# Substitutions in a minibinder against a DUF4303 protein

An asparagine in a surface loop stood out at this site on the target, a DUF4303 domain-containing protein from Paenibacillaceae. The starting design, a 65-residue minibinder with three helices, was modelled with the turn between its second and third helices hydrogen-bonded around that residue.

Target sequence: MYFVTDEHKNNFEMLVEFYKAEQDSEYKSACYVLALPEIYNKVNGKFGERPFDWMYKFEEKEIVEEDFWTKEKRVVIDRIYELDENGEELESQAYGYLSSGYRKIVQLAQNLFNSSNEFNLCDALGTWGDDLFQVYQQAVLLRTKRQES

Starting binder sequence: VPFPLSEYPNPPLRESVREAQVAAREFVARGELTDDEIVEYLIRRGLSRTEARFAVELAREERAQ

Predicted complex (target, then binder):
Amino acid sequence: MYFVTDEHKNNFEMLVEFYKAEQDSEYKSACYVLALPEIYNKVNGKFGERPFDWMYKFEEKEIVEEDFWTKEKRVVIDRIYELDENGEELESQAYGYLSSGYRKIVQLAQNLFNSSNEFNLCDALGTWGDDLFQVYQQAVLLRTKRQES
Amino acid sequence: VPFPLSEYPNPPLRESVREAQVAAREFVARGELTDDEIVEYLIRRGLSRTEARFAVELAREERAQ
Repeated sequence: MYFVTDEHKNNFEMLVEFYKAEQDSEYKSACYVLALPEIYNKVNGKFGERPFDWMYKFEEKEIVEEDFWTKEKRVVIDRIYELDENGEELESQAYGYLSSGYRKIVQLAQNLFNSSNEFNLCDALGTWGDDLFQVYQQAVLLRTKRQES
Repeated sequence: VPFPLSEYPNPPLRESVREAQVAAREFVARGELTDDEIVEYLIRRGLSRTEARFAVELAREERAQ
């Protein structure tokens, strides 16, 4: 398995344990990219319950909702994202301070994880040097289960 | 060794599947969304596609009983 540094590998092993990701290609590819020292250190241990929660600012509010069928009341957690003046989600400091190459590798990882974002590979390829290009290739291998652990 | 995850204090620990199951049950009960639409909602909340599909499938099975 390709790692850019020993620190990348150590961070990966910690994230895989944290998310219980050893047998889960969706989580494992996310852990591999997020383990990059430039990303891992900026997130600074603030990985949430979901691998990409750190990217945008939000708060969680407890809302009491009534079950449609049973009429029982339940506490439900809702996410309320901070928005900029254009109505778009406000970036966290960690994500906002990444270089263009690292922002694109994070966007790749998010797309590999659950495809919740649009991703332009050709734009991203233009921002990656040799190390990040190899990270991209390795992340795809992990996501497709073509990399033995 | 900087930044060990075990030393970071998280706000209340929550089971990721539990919150998705509550949302999936609510959407299944309302009957206003298809399974795929519920899955899309859940992945925008940060779940993997596998987790989101499982939450919807479990909600459908519970409802059918």

Every structure and binding outcome here came from computational prediction, and none was measured.

Binder residues Ile43, Leu47 and Arg49 met that asparagine, target Asn114. Nearby, binder Ser48 and Thr50 hydrogen-bonded to target Glu26, and binder Glu51 to target Tyr27, while the binder's first helix lay against target Glu49. Each trial altered the binder and was compared with the parent sequence, meaning the best design up to that point.

## Trial 1: Arg49Met

Arg49, at the start of the binder's third helix, hydrogen-bonded to target Ser115 and the backbone of target Asn114. With methionine there, predicted binding was essentially unchanged, and the parent sequence was kept. Met49 still rested against target Asn114 without those bonds, and the binder shifted so that its Ile43 met target Ser116. The new packing may have offset the lost polar contacts.

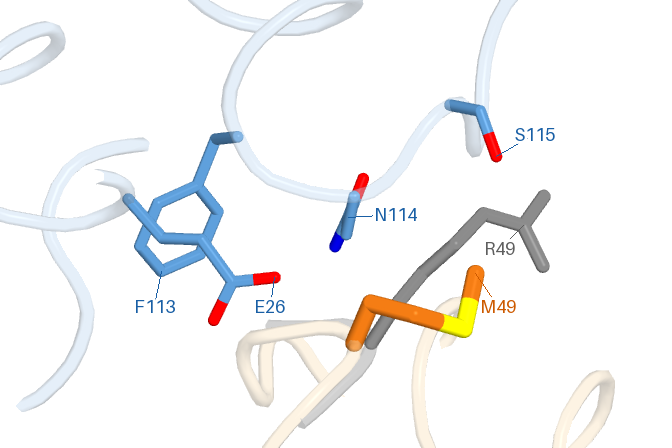
Arg49Met with target Glu26, Phe113, Asn114 and Ser115, showing the old side chain in gray, the new one in orange and target residues in blue. In every panel, a dashed line is a polar contact in that particular model; the description keeps to bonds found in a majority of the models.

## Trial 2: Glu26Arg, Arg30Trp and Glu51Val

In the binder's first helix, Glu26 grazed target Glu66 and Arg30 had no lasting contact. In its third, Glu51 lay against target Tyr27 and hydrogen-bonded to it. Replacing them with arginine, tryptophan and valine gave a large predicted loss. The variant could not be placed reliably, and although removal of the bond to target Tyr27 was a plausible cause, this trial did not separate the substitutions.

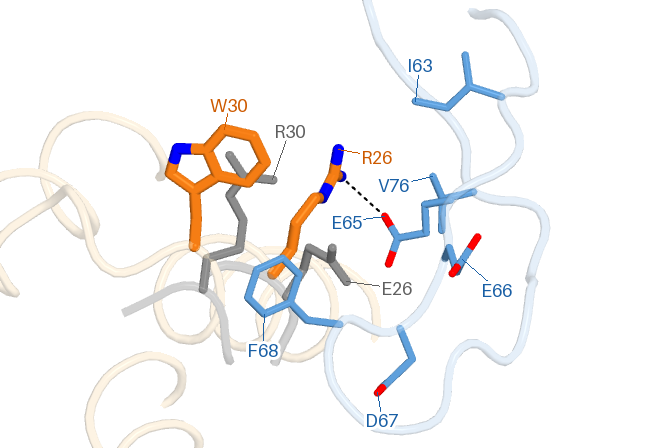
Glu26Arg and Arg30Trp with target Ile63, Glu65, Glu66, Asp67, Phe68 and Val76.

## Trial 3: Asn10His, Glu15His and Leu47Asp

Binder Asn10, in the opening loop, had no regular partner, and Glu15 in the first helix brushed target Glu49. Leu47, in the turn, leaned on target Arg50. Together the substitutions were predicted to weaken binding.

The loss came despite a hydrogen bond from His15 to target Glu49 and a salt bridge from Asp47 to target Arg50. Stripping water from the aspartate may have cost more than the bridge returned, and binder Arg45 also now sat near the like charge of target Arg50.

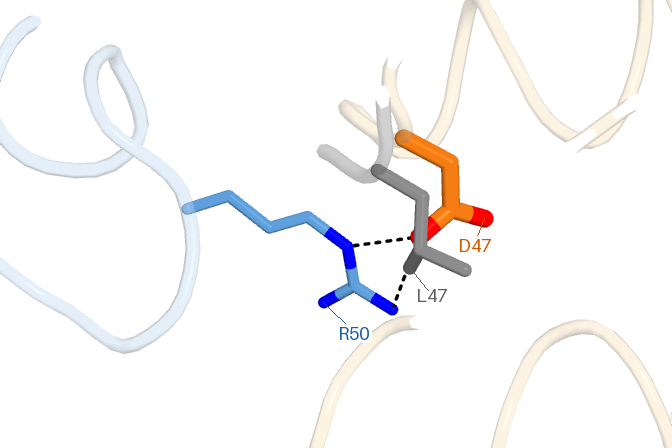
Leu47Asp with target Arg50.

## Trial 4: Ala29Met and Gly46Tyr

Ala29 in the binder's first helix lightly touched target Phe68, while Gly46 in the turn skimmed target Arg50, Phe113 and Asn114. Enlarging both was predicted to destabilize the complex, and no dependable binding arrangement emerged. Glycine allows backbone angles that other residues resist, so tyrosine may have strained the turn, though Met29 could also have contributed.

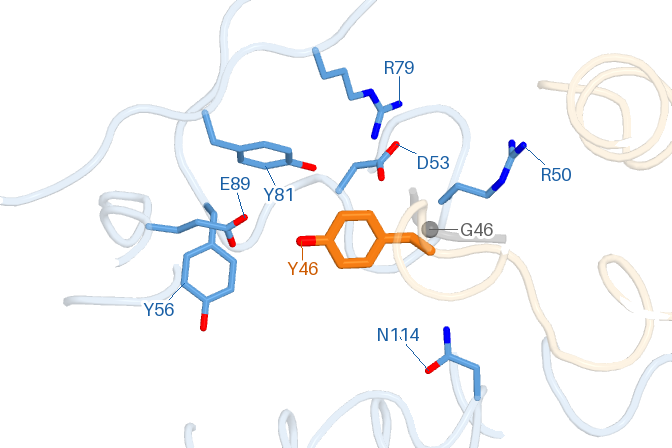
Gly46Tyr with target residues including Arg50, Arg79, Tyr81 and Asn114.

## Trial 5: Tyr8Gln, Ser48Asn and Arg49His

Binder Tyr8, in the opening loop, just reached target Gly45. Ser48 in the turn sat against target Glu26 and Phe113, hydrogen-bonding to the glutamate, and binder Arg49 bonded to target Asn114 and Ser115. The result was a predicted loss, with the binder's position left uncertain. Since position 49 had tolerated methionine, crowding at position 48 was a reasonable suspect, but histidine need not behave like methionine.

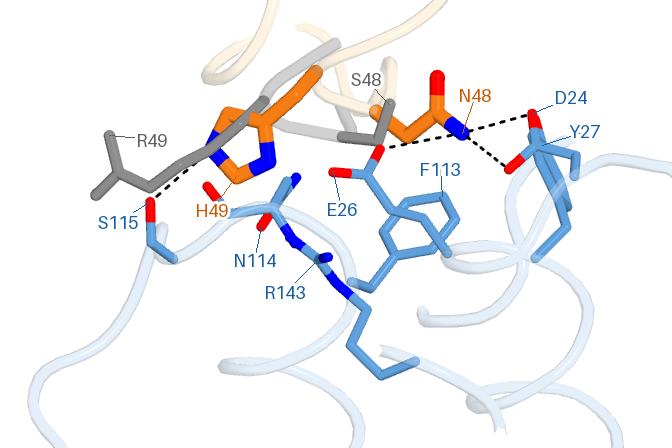
Arg49His and Ser48Asn with target residues including Glu26, Tyr27, Phe113, Asn114 and Ser115.

## Trial 6: Glu51Val

Binder Glu51, the hydrogen-bonding and packing partner of target Tyr27, was changed to valine on its own. This was predicted to weaken binding greatly, and the modelled complex was too uncertain to interpret. The substitution was therefore sufficient for a loss like that in trial 2. Valine's side chain cannot accept a hydrogen bond, and its branching suits helices poorly, so either property may have mattered.

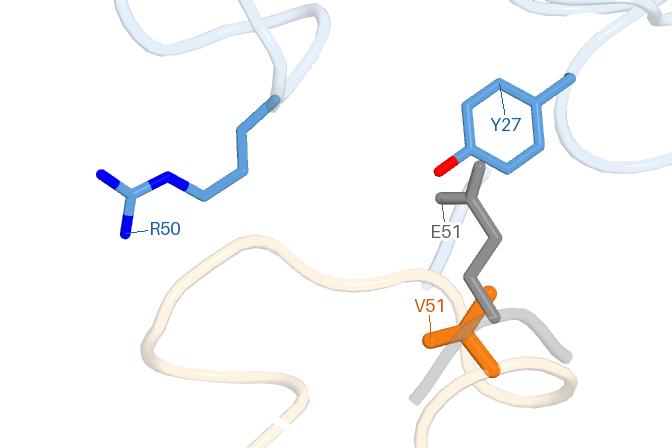
Glu51Val with target Tyr27 and Arg50.

## Trial 7: Ser48Met and Arg63Leu

Binder Ser48 nestled against target Glu26 and Phe113, whereas binder Arg63, late in the third helix, made no consistent contact. A large predicted loss followed their replacement, and the variant had no trustworthy placement. Met48 was the likelier cause, because it put a long side chain where a small hydroxyl had bonded to target Glu26.

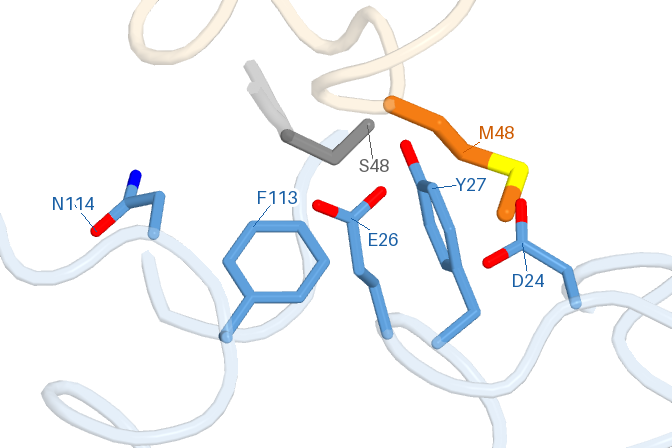
Ser48Met, with the variant laid onto the parent's pose, beside target Asp24, Glu26, Tyr27, Phe113 and Asn114.

## Trial 8: Glu26Leu and Leu47Tyr

Binder Glu26 made only glancing contact with target Glu66. Binder Leu47 lay on target Arg50, its backbone bonded to target Asn114. The pair of substitutions was predicted to stabilize the complex, and this variant replaced the starting design as the parent sequence.

Leu26 settled against target Val76. Tyr47 preserved the packing and backbone bond of the leucine while adding a hydrogen bond to target Arg50. An aromatic ring with a polar tip suits an arginine neighbor, and leucine suits valine, so either change could have helped.

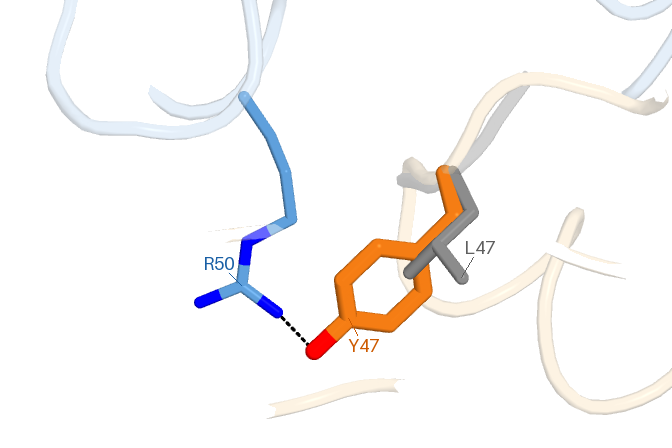
Leu47Tyr with target Arg50.

## Trial 9: Phe3Leu

Phe3, near the binder's amino terminus, had no persistent contact with the target. Leucine made little difference to predicted binding and was not carried forward. It brushed target Met14 in a shifted pose that also brought binder Ile43 against target Ser116. The position was probably peripheral.

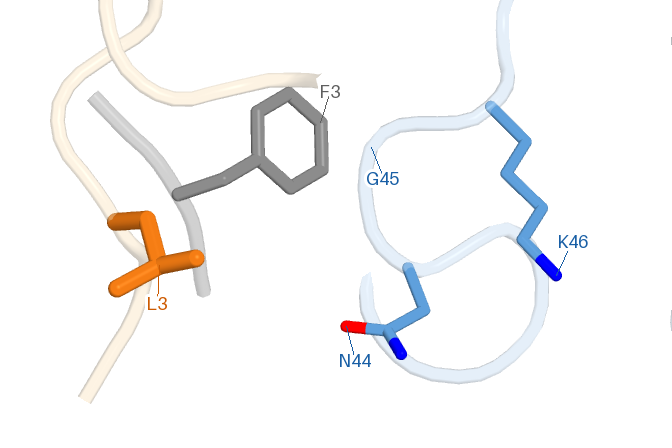
Phe3Leu with target Asn44, Gly45 and Lys46.

## Trial 10: Glu19Arg, Ile43Val and Glu51Asp

Glu19 in the binder's first helix formed a salt bridge with target Arg50 but lay near the like charge of target Glu49. Binder Ile43, in the second helix, met target Asn114, and binder Glu51 held target Tyr27. The combination gave a predicted gain and became the parent sequence.

Arg19 formed salt bridges with target Glu49 and Glu60, although it was now a like charge beside target Arg50. Val43 kept the backbone bond to target Asn114 and also touched target Ser116. Asp51 retained the bond to target Tyr27 despite lying near target Asp24. Better charge matching at position 19 was a plausible explanation, but it was not tested alone.

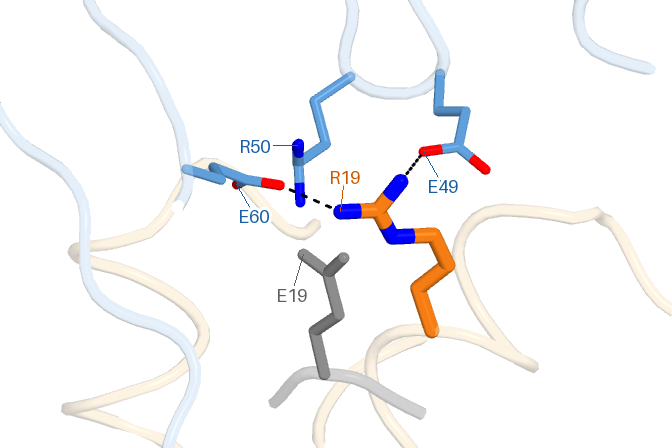
Glu19Arg with target Glu49, Arg50 and Glu60.

## Trial 11: Glu15Leu, Val43Ile and Asp51Glu

Binder Glu15 sat close to the similarly charged target Glu49, while Val43 and Asp51, here returned to their starting identities, engaged target Asn114 and Tyr27 respectively. The variant was predicted to weaken binding and was set aside.

Leu15 scarcely reached target Glu49, and the restored residues kept the same bonding and packing partners. Binder Ser48, however, lost its contact with target Tyr27. The shorter side chains may have allowed a closer fit, but the contacts offered no clear explanation.

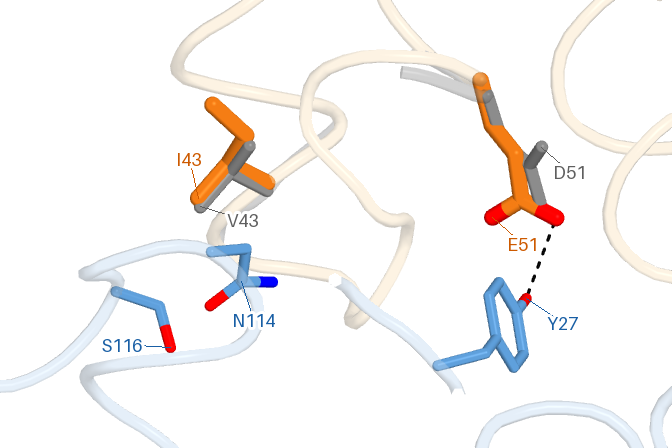
Val43Ile and Asp51Glu with target Tyr27, Asn114 and Ser116, the old binder laid onto the new pose.

## Trial 12: Arg30His, Tyr41Ala and Asp51Leu

Binder Arg30 grazed target Glu65 and Asp67, binder Tyr41 in the second helix skimmed target Ile77, and binder Asp51 bonded to target Tyr27. These substitutions were predicted to destabilize the complex.

None of the new residues held a steady contact. The binder shifted, and its Arg14 let go of target Tyr19, Asp24 and Tyr27. As with valine earlier, a nonpolar residue at position 51 may have undermined this patch, though the other changes could have shared the blame.

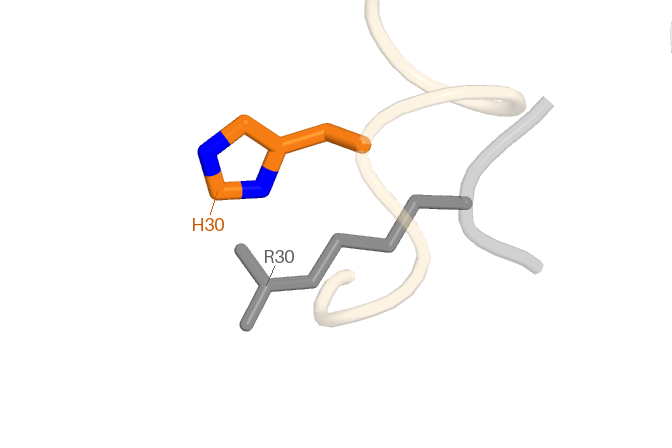
Arg30His, with the old binder laid onto the new pose and no target residue close enough to draw.

## Trial 13: Arg14Tyr and Glu32Lys

Arg14, just before the binder's first helix, formed a salt bridge with target Asp24, lay on target Tyr27 and hydrogen-bonded to the backbone of target Tyr19 and Lys20. Binder Glu32, in the next loop, had no stable partner. The substitutions brought a large predicted loss.

Neither new residue engaged the target, and binder Leu13 moved against target Tyr27. Losing the arginine was the probable cause, since tyrosine cannot supply its charge or its spread of hydrogen-bond donors.

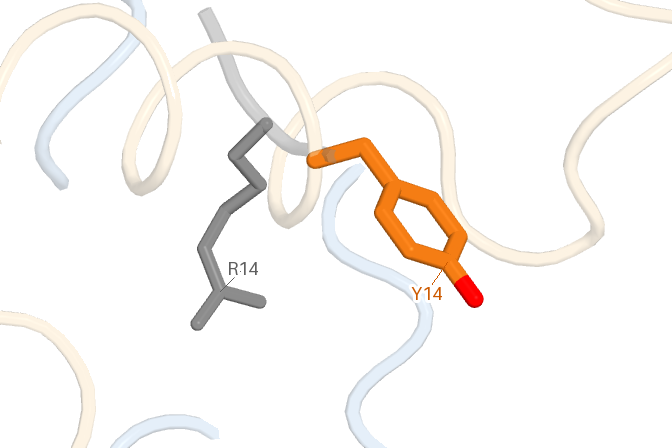
Arg14Tyr, with the old binder laid onto the new pose and no target residue near enough to show.

## Trial 14: Arg45Glu and Ser48Phe

Arg45, ending the binder's second helix, paired with target Asp78 and lay against target Arg79. Binder Ser48 fitted among target Glu26, Tyr27 and Phe113. Changing both was predicted to destabilize the complex severely, leaving no credible pose. Phenylalanine may have been too bulky for the serine's space, and Glu45 may have been repelled by target Asp78.

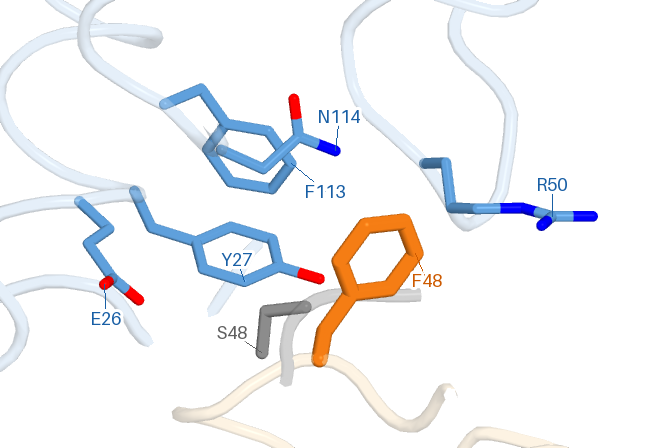
Ser48Phe with target Glu26, Tyr27, Arg50, Phe113 and Asn114.

## Trial 15: Leu26Glu

Binder Leu26, which rested on target Val76, was returned to glutamate. The substitution was predicted to strengthen binding and entered the parent sequence.

The glutamate itself made no lasting contact, but the pose shifted. Binder Glu15 gained a salt bridge with target Arg74, and binder Arg19 exchanged target Glu60 for target Glu65. The benefit therefore seemed indirect. It also pointed to Tyr47 as the useful change in trial 8, although the surrounding sequence had since changed.

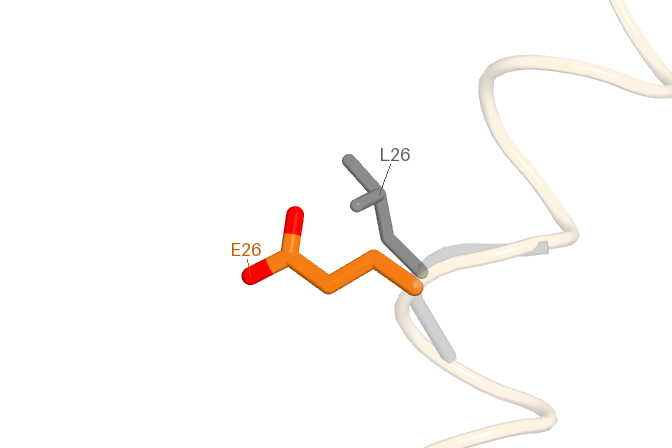
Leu26Glu, with the old binder laid onto the new pose and no target residue within drawing range.

## Trial 16: Val22Arg, Thr50His and Gln65Trp

Val22 in the binder's first helix touched target Glu65, and Thr50 in the third bonded to target Glu26 through backbone and side chain. The binder's terminal Gln65 lay against target Phe68 and Trp69. The outcome was a predicted loss, so the parent sequence stood.

Arg22 added contact with target Ile63, but His50 kept only the backbone bond and Trp65 touched only target Trp69. The missing threonine hydroxyl may have mattered, though its effect was not isolated.

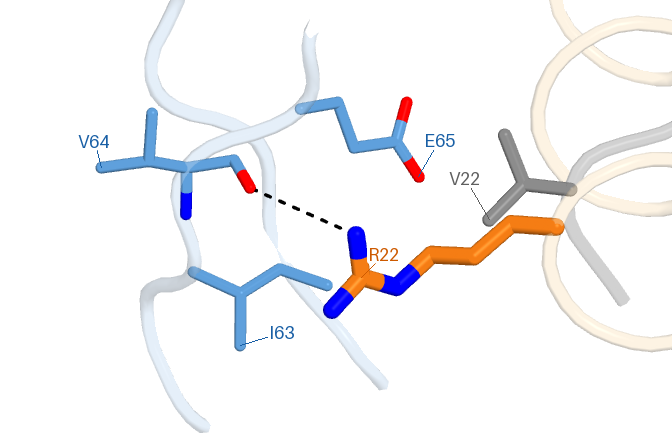
Val22Arg with target Ile63, Val64 and Glu65.

## The best design and what the target favored

The design from trial 15 ranked highest, a large predicted gain over the start, and its interface was modelled with confidence. It carried Glu19Arg, Ile43Val, Leu47Tyr and Glu51Asp.

Final binder sequence: VPFPLSEYPNPPLRESVRRAQVAAREFVARGELTDDEIVEYLVRRGYSRTDARFAVELAREERAQ

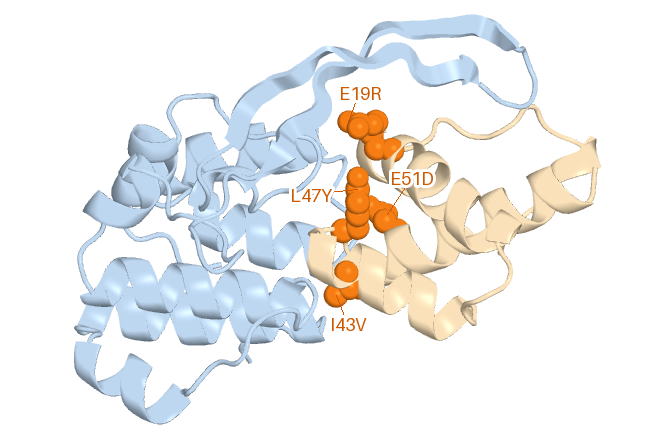
The whole final complex, with the target in pale blue, the binder in pale orange and side chains that differ from the start as orange spheres.

The predictions favored a compact turn, with the backbone of binder positions 43 and 47 bonded to target Asn114. The best design had valine at 43, glycine at 46 and a tyrosine at 47 lying on target Arg50. Small hydroxyl side chains at binder positions 48 and 50 suited target Glu26, and a carboxylate at 51 suited target Tyr27. Arginines met the target's acidic patches, with binder Arg14 at target Asp24 and binder Arg19 among target Glu49, Glu65 and Asp78. Binder positions 3 and 49 tolerated leucine and methionine respectively, and position 26 did better with glutamate than leucine.

The clearest thing to avoid, by these predictions, was a nonpolar residue at binder position 51. Larger residues at 46, 48 or 50, aspartate at 47, glutamate at 45 and removal of Arg14 also accompanied predicted losses, though always alongside other substitutions.